# Side-chain replacements in a nanobody against a DUF3168 domain-containing protein

The target was a DUF3168 domain-containing protein from Paracoccaceae.

Target sequence: MSYQSAAALQAALFTQLSADAVLAALLPDGIFDAPPPGTPQGSYCVIGAESVIDRSDSSGPGAEHRVEFCVVSDASGFATAKAAAARISQILPDTQPALSTGRVVAIWFHEARARRLEGGAVRRIDLKFRIRIEG

Starting nanobody (VHH), numbered sequentially along the chain: EVQLVESGGGLVQPGGSLRLSCAASGSSFSTSGLAWYRQAPGKGRELVAGIDSGGSAFYADSVKGRFTISRDNAKNTLYLQMNSLRPEDTAVYYCAFRVIDYRTLSTRFYWGQGTLVTVSS

Here is the predicted structure of the unmutated complex.
């Protein structure tokens, strides 16, 4: 995947998540395409860097991208972070971003890992999605 | 720049009703997502209700069926009708206006100063 296509994918994912009013309201402290300077507080999400994995033996010709989404919340318990992660998982499989190079065929959930930070005051959920791009 | 002013808070008995208003000034009210949040003493800020630019509303489970969010784009005003109020609804209520910055691919909220709602006998 070309560098131009990688930038387009990040912008499309940001646009799709930002367009969802429910997710935006769950994450009032921001949705970001890269870690912002300093550490945000509250409830937010960072769209992480993508990686490309060649899966030619099981999926045929093409590439698989894996994109991480880091959901962070200082709300009590995991309820806010889990709700935001669940909403992202509802939004992303329906995403069909237009790319300048290649075509998104499918997006599906791969992995979620939850952990507590700052002695339990902060909850973090790391989501990873698989994105099949052809062409 | 967006400025937000809440009004309509006050003291009310359990089971009562209040209507909150949020007057907005500045840019693109009609194209923006809007929400109400609340913060009780000693607790974090929580979502109460939101409404998108097309008028589709969503609610926290704790208020669903009792509260109604609405917007009047002609008056640049966001409303929250609160019915069947309970002591646990006591909080400072804030309206919020979402901004998307496409240059930095980031979002942020602008907040009003808040209006206090107290539900007690």
């Amino acid at each position: 995947m070309s560098y131009q296509s990688a930038a387009a994918l990040q912008a499309a994912l940001f646009t799709q998540l930002s367009a969802d009013a429910v997710l935006a309201a769950l994450l009032p402290d921001g949705i970001f395409d890269a870690p912002p300077p300093g550490t945000p507080q509250g409830s937010y999400c960072v769209i992480g860097a993508e990686s490309v994995i060649d899966r030619s033996d099981s999926s045929g010709p093409g590439a698989e991208h894996r994109v991480e989404f880091c959901v962070v919340s200082d709300a009590s318990g995991f309820a806010t972070a889990k709700a935001a992660a669940a909403r992202i998982s509802q939004i992303l499989p329906d995403t069909q971003p237009a790319l300048s190079t290649g075509r998104v065929v499918a997006i599906w959930f791969h992995e979620a890992r939850a952990r507590r930070l700052e002695g339990g005051a902060v909850r973090r959920i790391d989501l990873k999605f698989r994105i099949r791009i052809e062409g | 720049e967006v400025q937000l002013v809440e009004s309509g808070g006050g003291l009310v008995q359990p089971g009562g009703s209040l209507r909150l208003s949020c007057a907005a000034s500045g840019s693109s009210f009609s194209t923006s997502g809007l929400a109400w949040y609340r913060q009780a003493p000693g607790k974090g800020r929580e979502l109460v209700a939101g409404i998108d630019s097309g008028g589709s509303a969503f609610y926290a489970d704790s208020v669903k069926g009792r509260f109604t969010i609405s917007r009047d784009n002609a008056k640049n005003t966001l409303y929250l009708q609160m019915n069947s109020l309970r002591p646990e609804d006591t909080a400072v209520y804030y309206c919020a206006f979402r901004v998307i910055d496409y240059r930095t691919l980031s979002t942020r909220f602008y907040w009003g100063q808040g209006t206090l709602v107290t539900v007690s006998s």

All structures and outcomes below were computed, and none rests on a binding measurement.

## Round 1: D52E

Asp52, in the binder's CDR2, only grazed Ala21 on a target helix. Versus the starting design, D52E was predicted to bind about equally well.

Glu52 reached far enough to rest against Ala21. An alanine side chain offers a carboxylate neither a charge nor a hydrogen-bond partner, which may be why the closer contact brought no clear gain. Asp52 was kept.

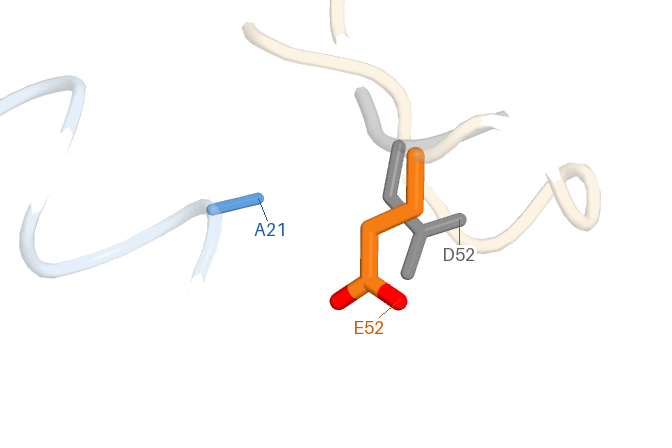
Close-up of D52E beside target Ala21, with the old side chain in gray, the new one in orange and target residues in blue. Throughout, dashed lines are the polar contacts of just the one model drawn; the text follows the consensus of the predictions, so the two can differ.

## Round 2: F109H

Phe109, in the binder's CDR3, lay against Pro28 in a target loop. For this binder, F109H was predicted to help binding.

His109 kept the contact with the proline and added a hydrogen bond to its backbone. Histidine is flat like phenylalanine but has a ring NH that can donate to a carbonyl, so the gain probably came from adding a polar bond without giving up the packing. F109H was carried forward.

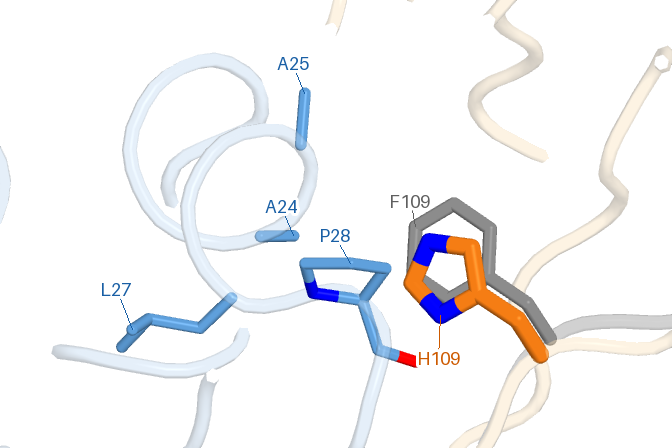
Close-up of F109H with target Ala24, Ala25, Leu27 and Pro28.

## Round 3: F58L

Phe58, in the binder's CDR2, covered a nonpolar helical patch formed by target Ala21, Val22 and Ala25. Variant F58L behaved in the predictions as a weaker binder than the best design so far.

Leu58 still met Val22 and Ala25 but no longer reached Ala21. In this setting, the smaller side chain seemed to leave part of the patch uncovered. Phe58 stayed.

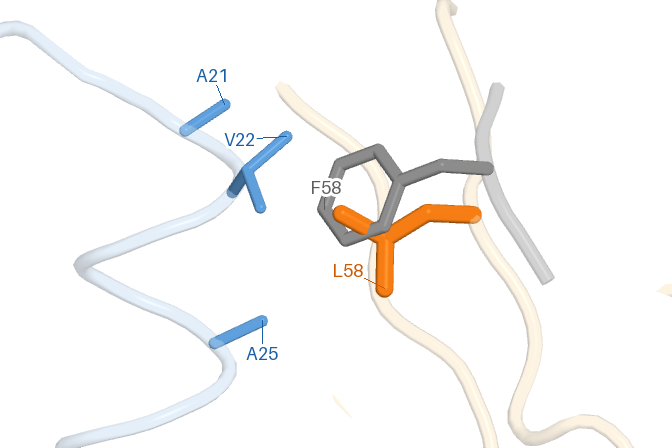
Close-up of F58L with target Ala21, Val22 and Ala25.

## Round 4: I100Q

Ile100, in the binder's CDR3, sat against Phe14 and Ser18, a turn apart on a target helix. In the presence of I100Q, predicted binding appeared diminished.

Gln100 stayed on Phe14 and exchanged the packing against Ser18 for a hydrogen bond to its backbone. A polar amide must shed water to enter an interface, and the new bond apparently did not repay both that cost and the lost nonpolar fit. The replacement was dropped.

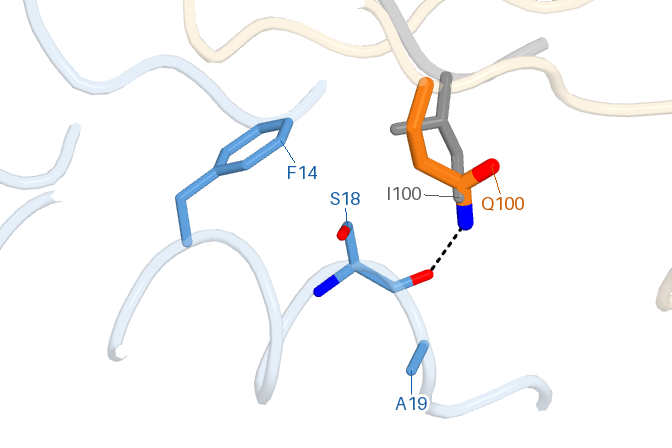
Close-up of I100Q with target Phe14, Ser18 and Ala19.

## Round 5: I100T

The binder's Ile100, spanning target Phe14 and Ser18, was next replaced by threonine. The modelled interaction between the target and the I100T variant suffered.

Thr100 touched only Phe14. Threonine shares isoleucine's branch near the backbone but is shorter and more polar, so the branch alone did not appear to be enough. Ile100 was retained.

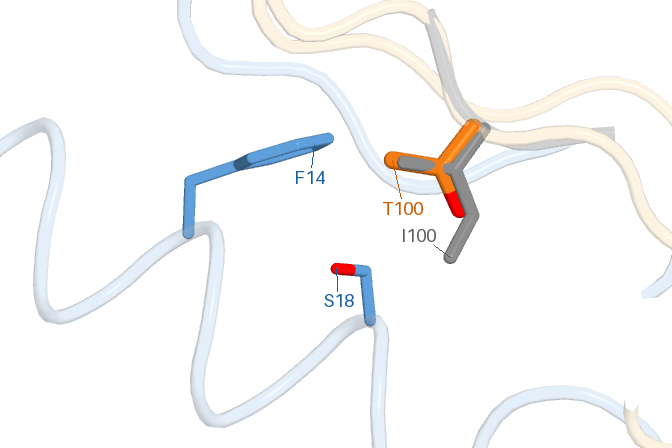
Close-up of I100T with target Phe14 and Ser18.

## Round 6: R98K/T107V

Both replacements fell in the binder's CDR3. Arg98 hydrogen-bonded to the backbone of target Ser18 and leaned on Ala24. Thr107 touched target Phe14 and bonded to the backbone of Ile31 through both its main chain and its side chain. Carrying R98K/T107V, the binder was predicted to bind worse than the best design so far.

Lys98 reproduced the arginine's contacts. Val107 kept the main-chain bond and nestled against Phe14, Ser18 and Ile31 but, having no hydroxyl, lost the side-chain bond. Elsewhere, binder His109 gained contact with target Ala24, and binder Leu105 lost target Ala11. The missing hydroxyl was a plausible cause, although neither replacement was tested alone. Neither was kept.

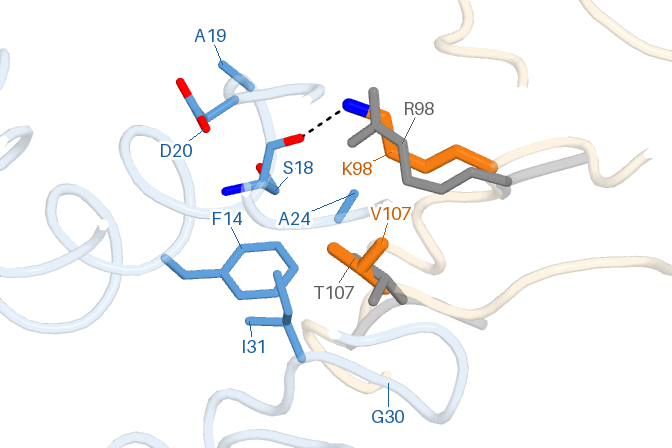
Close-up of R98K/T107V with target residues including Phe14, Ser18, Ala24 and Ile31.

## Round 7: G33F

Gly33, in the binder's CDR1, made no lasting contact with the target. Versus the best design so far, G33F was computed to bind better.

Phe33 lay across target Ala21, Ala24 and Ala25. Small alanine side chains leave a low, nonpolar helix face that a flat ring can cover, and the phenylalanine probably filled space that glycine had left empty. G33F was carried forward.

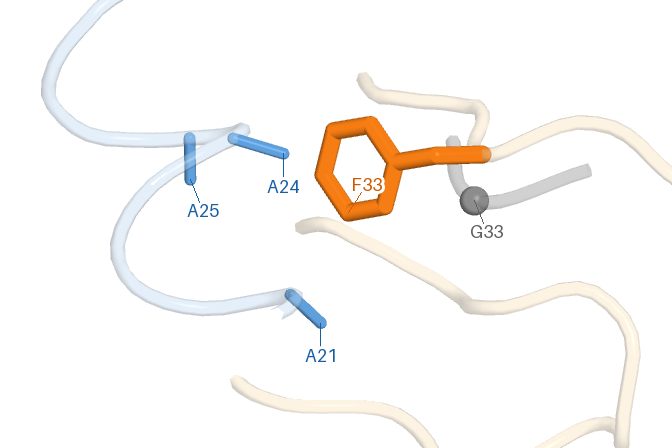
Close-up of G33F with target Ala21, Ala24 and Ala25.

## Round 8: F33H

The binder's new Phe33, resting on target Ala21, Ala24 and Ala25, was changed to histidine. For this binder, F33H was predicted to be roughly binding-neutral.

His33 kept Ala21, left Ala24 and Ala25, and instead touched target Ala19 and hydrogen-bonded to its backbone. Binder Tyr102 lost contact with target Phe14, and binder His109 lost a hydrogen bond it had by then formed to the backbone of target Ala24. The new interactions may have about offset these losses. Phe33 stayed.

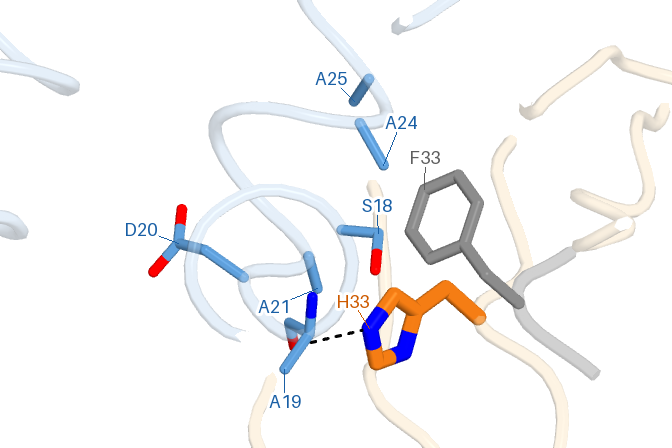
Close-up of F33H with target residues including Ala19, Ala21, Ala24 and Ala25.

## Round 9: F33W

Tryptophan was then tried in place of the binder's Phe33, over the same target alanines. Variant F33W behaved in the model as a severely compromised binder.

Trp33 touched Ala24 and Ala25 but not Ala21, and binder Phe58 also lost its contact with Ala21. The larger ring system may have been too bulky to lie flat without disturbing its neighbour, though the contacts alone did not explain so large a drop. The replacement was discarded.

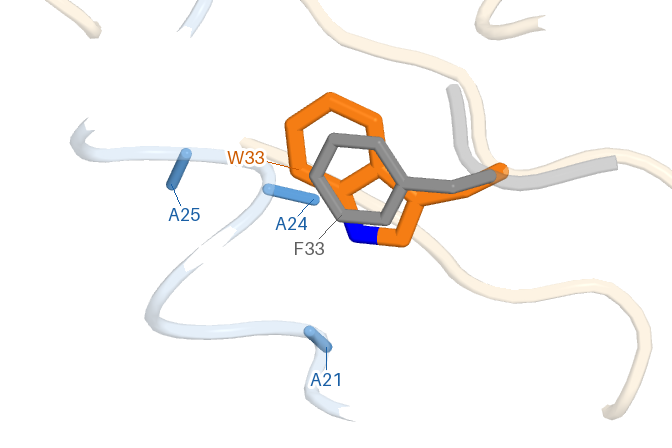
Close-up of F33W with target Ala21, Ala24 and Ala25.

## Round 10: I100R

The binder's Ile100, still against target Phe14 and Ser18, was replaced by arginine. In the presence of I100R, predicted binding appeared greatly diminished.

Arg100 lay along target Ser18 and Ala19 and abandoned Phe14, while binder Tyr102 picked up target Thr15. The arginine formed no salt bridge to compensate for bringing a charge into the interface. Like the glutamine and threonine results, this suggested a site suited to a compact hydrophobic group. Ile100 remained.

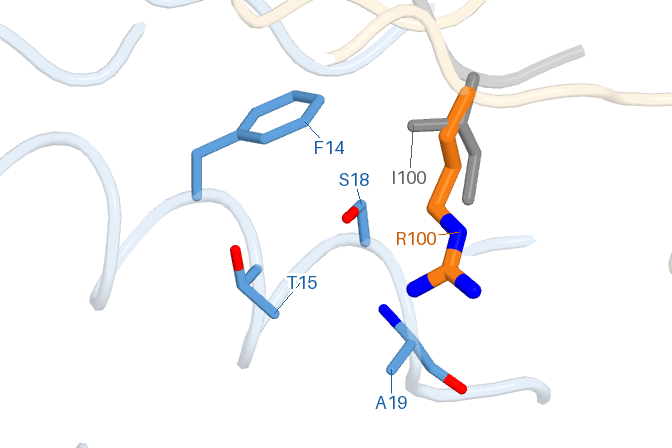
Close-up of I100R with target Phe14, Thr15, Ser18 and Ala19.

## Round 11: F58L/R98F

Binder Phe58 covered target Ala21, Val22 and Ala25, and binder Arg98 at this stage held only its hydrogen bond to the backbone of target Ser18. The computed interaction between the target and the F58L/R98F variant suffered badly.

Leu58 touched only Val22. Phe98, unable to hydrogen-bond through its side chain, lost Ser18 and settled against target Pro28. Thinner coverage of the helix and the missing bond could both have contributed. The pair was not kept.

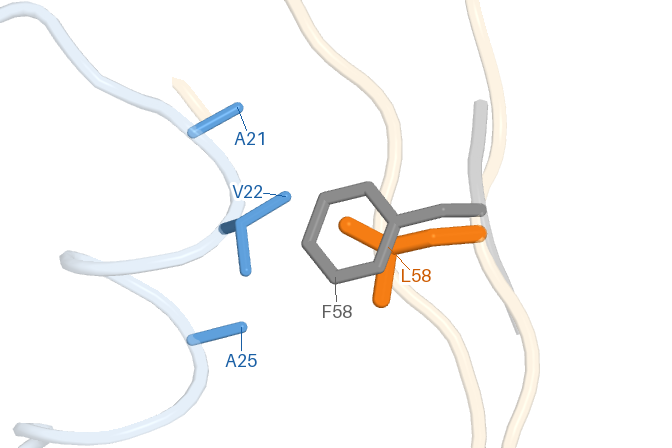
Close-up of F58L, from F58L/R98F, with target Ala21, Val22 and Ala25.

## Round 12: F58L/R98Y

The starting point was again binder Phe58 on target Ala21, Val22 and Ala25, with binder Arg98 bonded to the Ser18 backbone. Carrying F58L/R98Y, the binder was predicted to bind better than the best design so far.

Leu58 touched Ala21 and Val22, while Tyr98 preserved the hydrogen bond to Ser18 and also rested on target Ala24. This variant differed from the previous one only by the tyrosine hydroxyl, so that group, probably through its bond to Ser18, accounted for the wide gap between them. Whether Leu58 helped or was merely tolerated remained open, since R98Y was never tried alone and F58L alone had been unfavorable before Phe33 was present. Both replacements were carried forward.

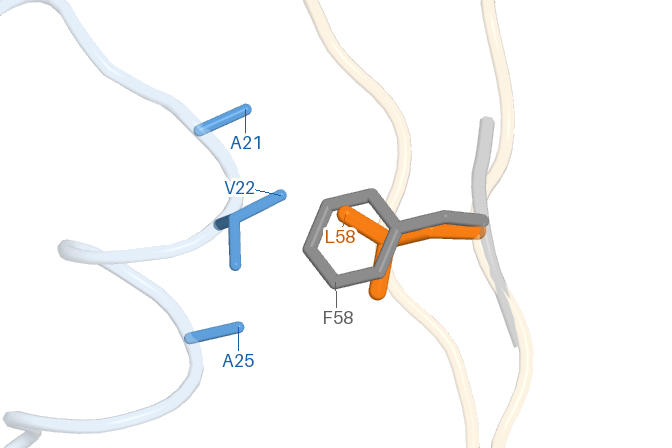
Close-up of F58L, from F58L/R98Y, with target Ala21, Val22 and Ala25.

## Round 13: Y98D/I100K

Binder Tyr98 bonded to the backbone of target Ser18 and touched Ala24, and binder Ile100 spanned target Phe14 and Ser18. Versus the best design so far, Y98D/I100K was predicted to bind far worse.

Asp98 made only glancing contact with Ser18 and Ala24, and Lys100 kept Ser18 but lost Phe14. Binder His109 also lost its bond to the backbone of target Pro28. Aspartate is short and normally cannot donate a hydrogen bond, and lysine echoed the charge of Arg100. Either could have been costly, and their effects could not be separated. Both were dropped.

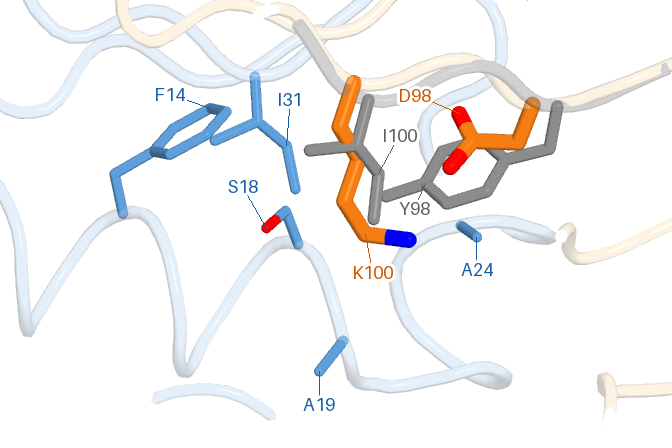
Close-up of Y98D/I100K with target residues including Phe14, Ser18 and Ala24.

## Round 14: F33V

The binder's Phe33, lying across target Ala21, Ala24 and Ala25, was replaced by valine. For this binder, F33V was expected to hinder binding.

Val33 reached Ala21 and Ala24 but not Ala25. Binder Leu58 lost target Ala21, and binder Tyr102 lost target Phe14. Together with the histidine and tryptophan results, this suggested that a single flat ring mattered more here than hydrophobicity alone. Phe33 was retained.

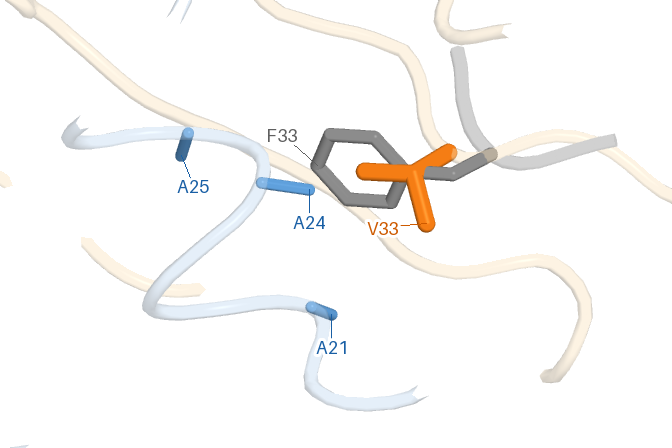
Close-up of F33V with target Ala21, Ala24 and Ala25.

## Round 15: L105Y

Leu105, in the binder's CDR3, touched target Ala11, Phe14 and Asp33, and its main chain hydrogen-bonded to that of Asp33. Variant L105Y behaved in the predictions as a binder about equivalent to the best design so far.

Tyr105 preserved all these interactions. Binder Thr107 gained contact with target Ser18, while binder His109 lost its bond to the target Pro28 backbone. The site seemed to accept either bulky side chain, perhaps partly because a main-chain bond does not depend directly on the side chain. Leu105 stayed.

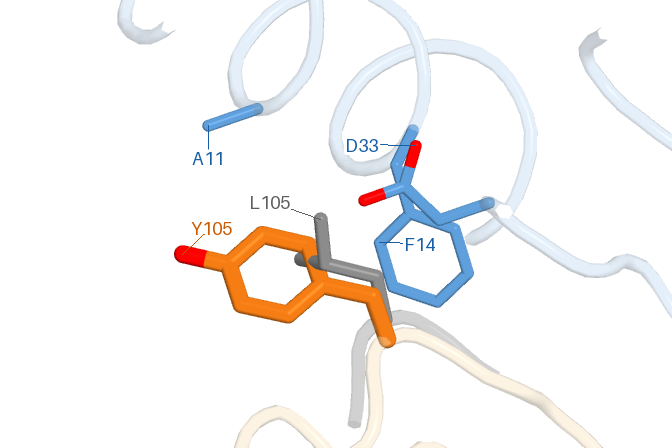
Close-up of L105Y with target Ala11, Phe14 and Asp33.

## Round 16: Y102E

Tyr102, in the binder's CDR3, rested on target Phe14 and Thr15. In the presence of Y102E, predicted binding appeared essentially unaffected.

Glu102 only brushed those residues. The tyrosine's contacts, which had come and gone in earlier rounds, were probably peripheral and worth little. Tyr102 was kept.

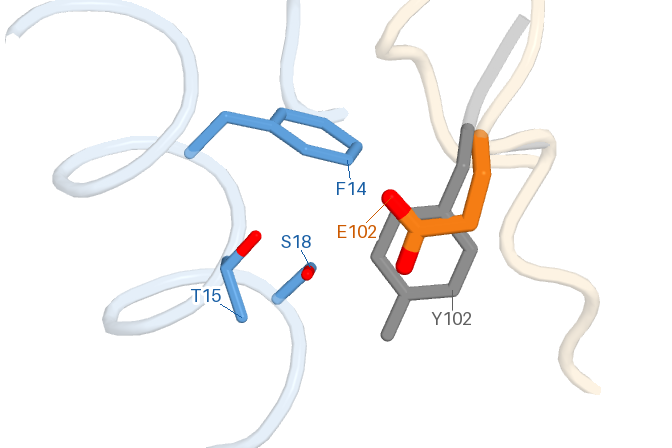
Close-up of Y102E with target Phe14, Thr15 and Ser18.

## The best design and what the target favored

The best design came from round 12 and carried G33F/F58L/R98Y/F109H. It was predicted to bind far better than the starting nanobody, and its interface was modelled with confidence.

Final sequence: EVQLVESGGGLVQPGGSLRLSCAASGSSFSTSFLAWYRQAPGKGRELVAGIDSGGSALYADSVKGRFTISRDNAKNTLYLQMNSLRPEDTAVYYCAFYVIDYRTLSTRHYWGQGTLVTVSS

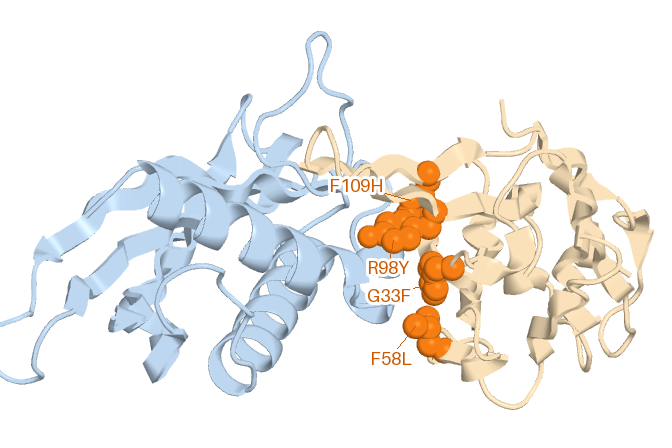
The whole final complex, with the target in pale blue, the binder in pale orange and the side chains that differ from the start as orange spheres.

The predictions favored close nonpolar coverage of the target's helical surface, combined with hydrogen bonds to its backbone. Over target Ala21, Ala24 and Ala25, they favored a single ring at binder position 33, phenylalanine or comparably histidine. Binder position 58 supplied nonpolar cover for Ala21 and Val22, with leucine succeeding only alongside Phe33 and Tyr98. Against target Phe14 and Ser18, isoleucine at binder position 100 outperformed every alternative tried.

Among polar contacts, the predictions favored a long hydrogen-bond donor at binder position 98 for the Ser18 backbone, with tyrosine in the best design. They also favored histidine at 109, which lay on target Pro28 and bonded to the backbones of Ala24 and Pro28. Binder Leu105 and Thr107 paired with the target loop's main chain at Asp33 and Ile31, and the Thr107 hydroxyl was possibly worth preserving. Binder positions 52, 102 and 105 each tolerated the one replacement tried.

Other contacts persisted but were never tested. Binder Arg45 formed a salt bridge with target Asp29, Tyr37 bonded to the Ala25 backbone, Tyr37 and Trp111 touched Pro28, Leu47 met Ala25, and Ser106 met Phe32.

The predictions argued against tryptophan, valine or glycine at binder position 33, polar or charged side chains at 100, and side chains at 98 that could not hydrogen-bond to the backbone of target Ser18.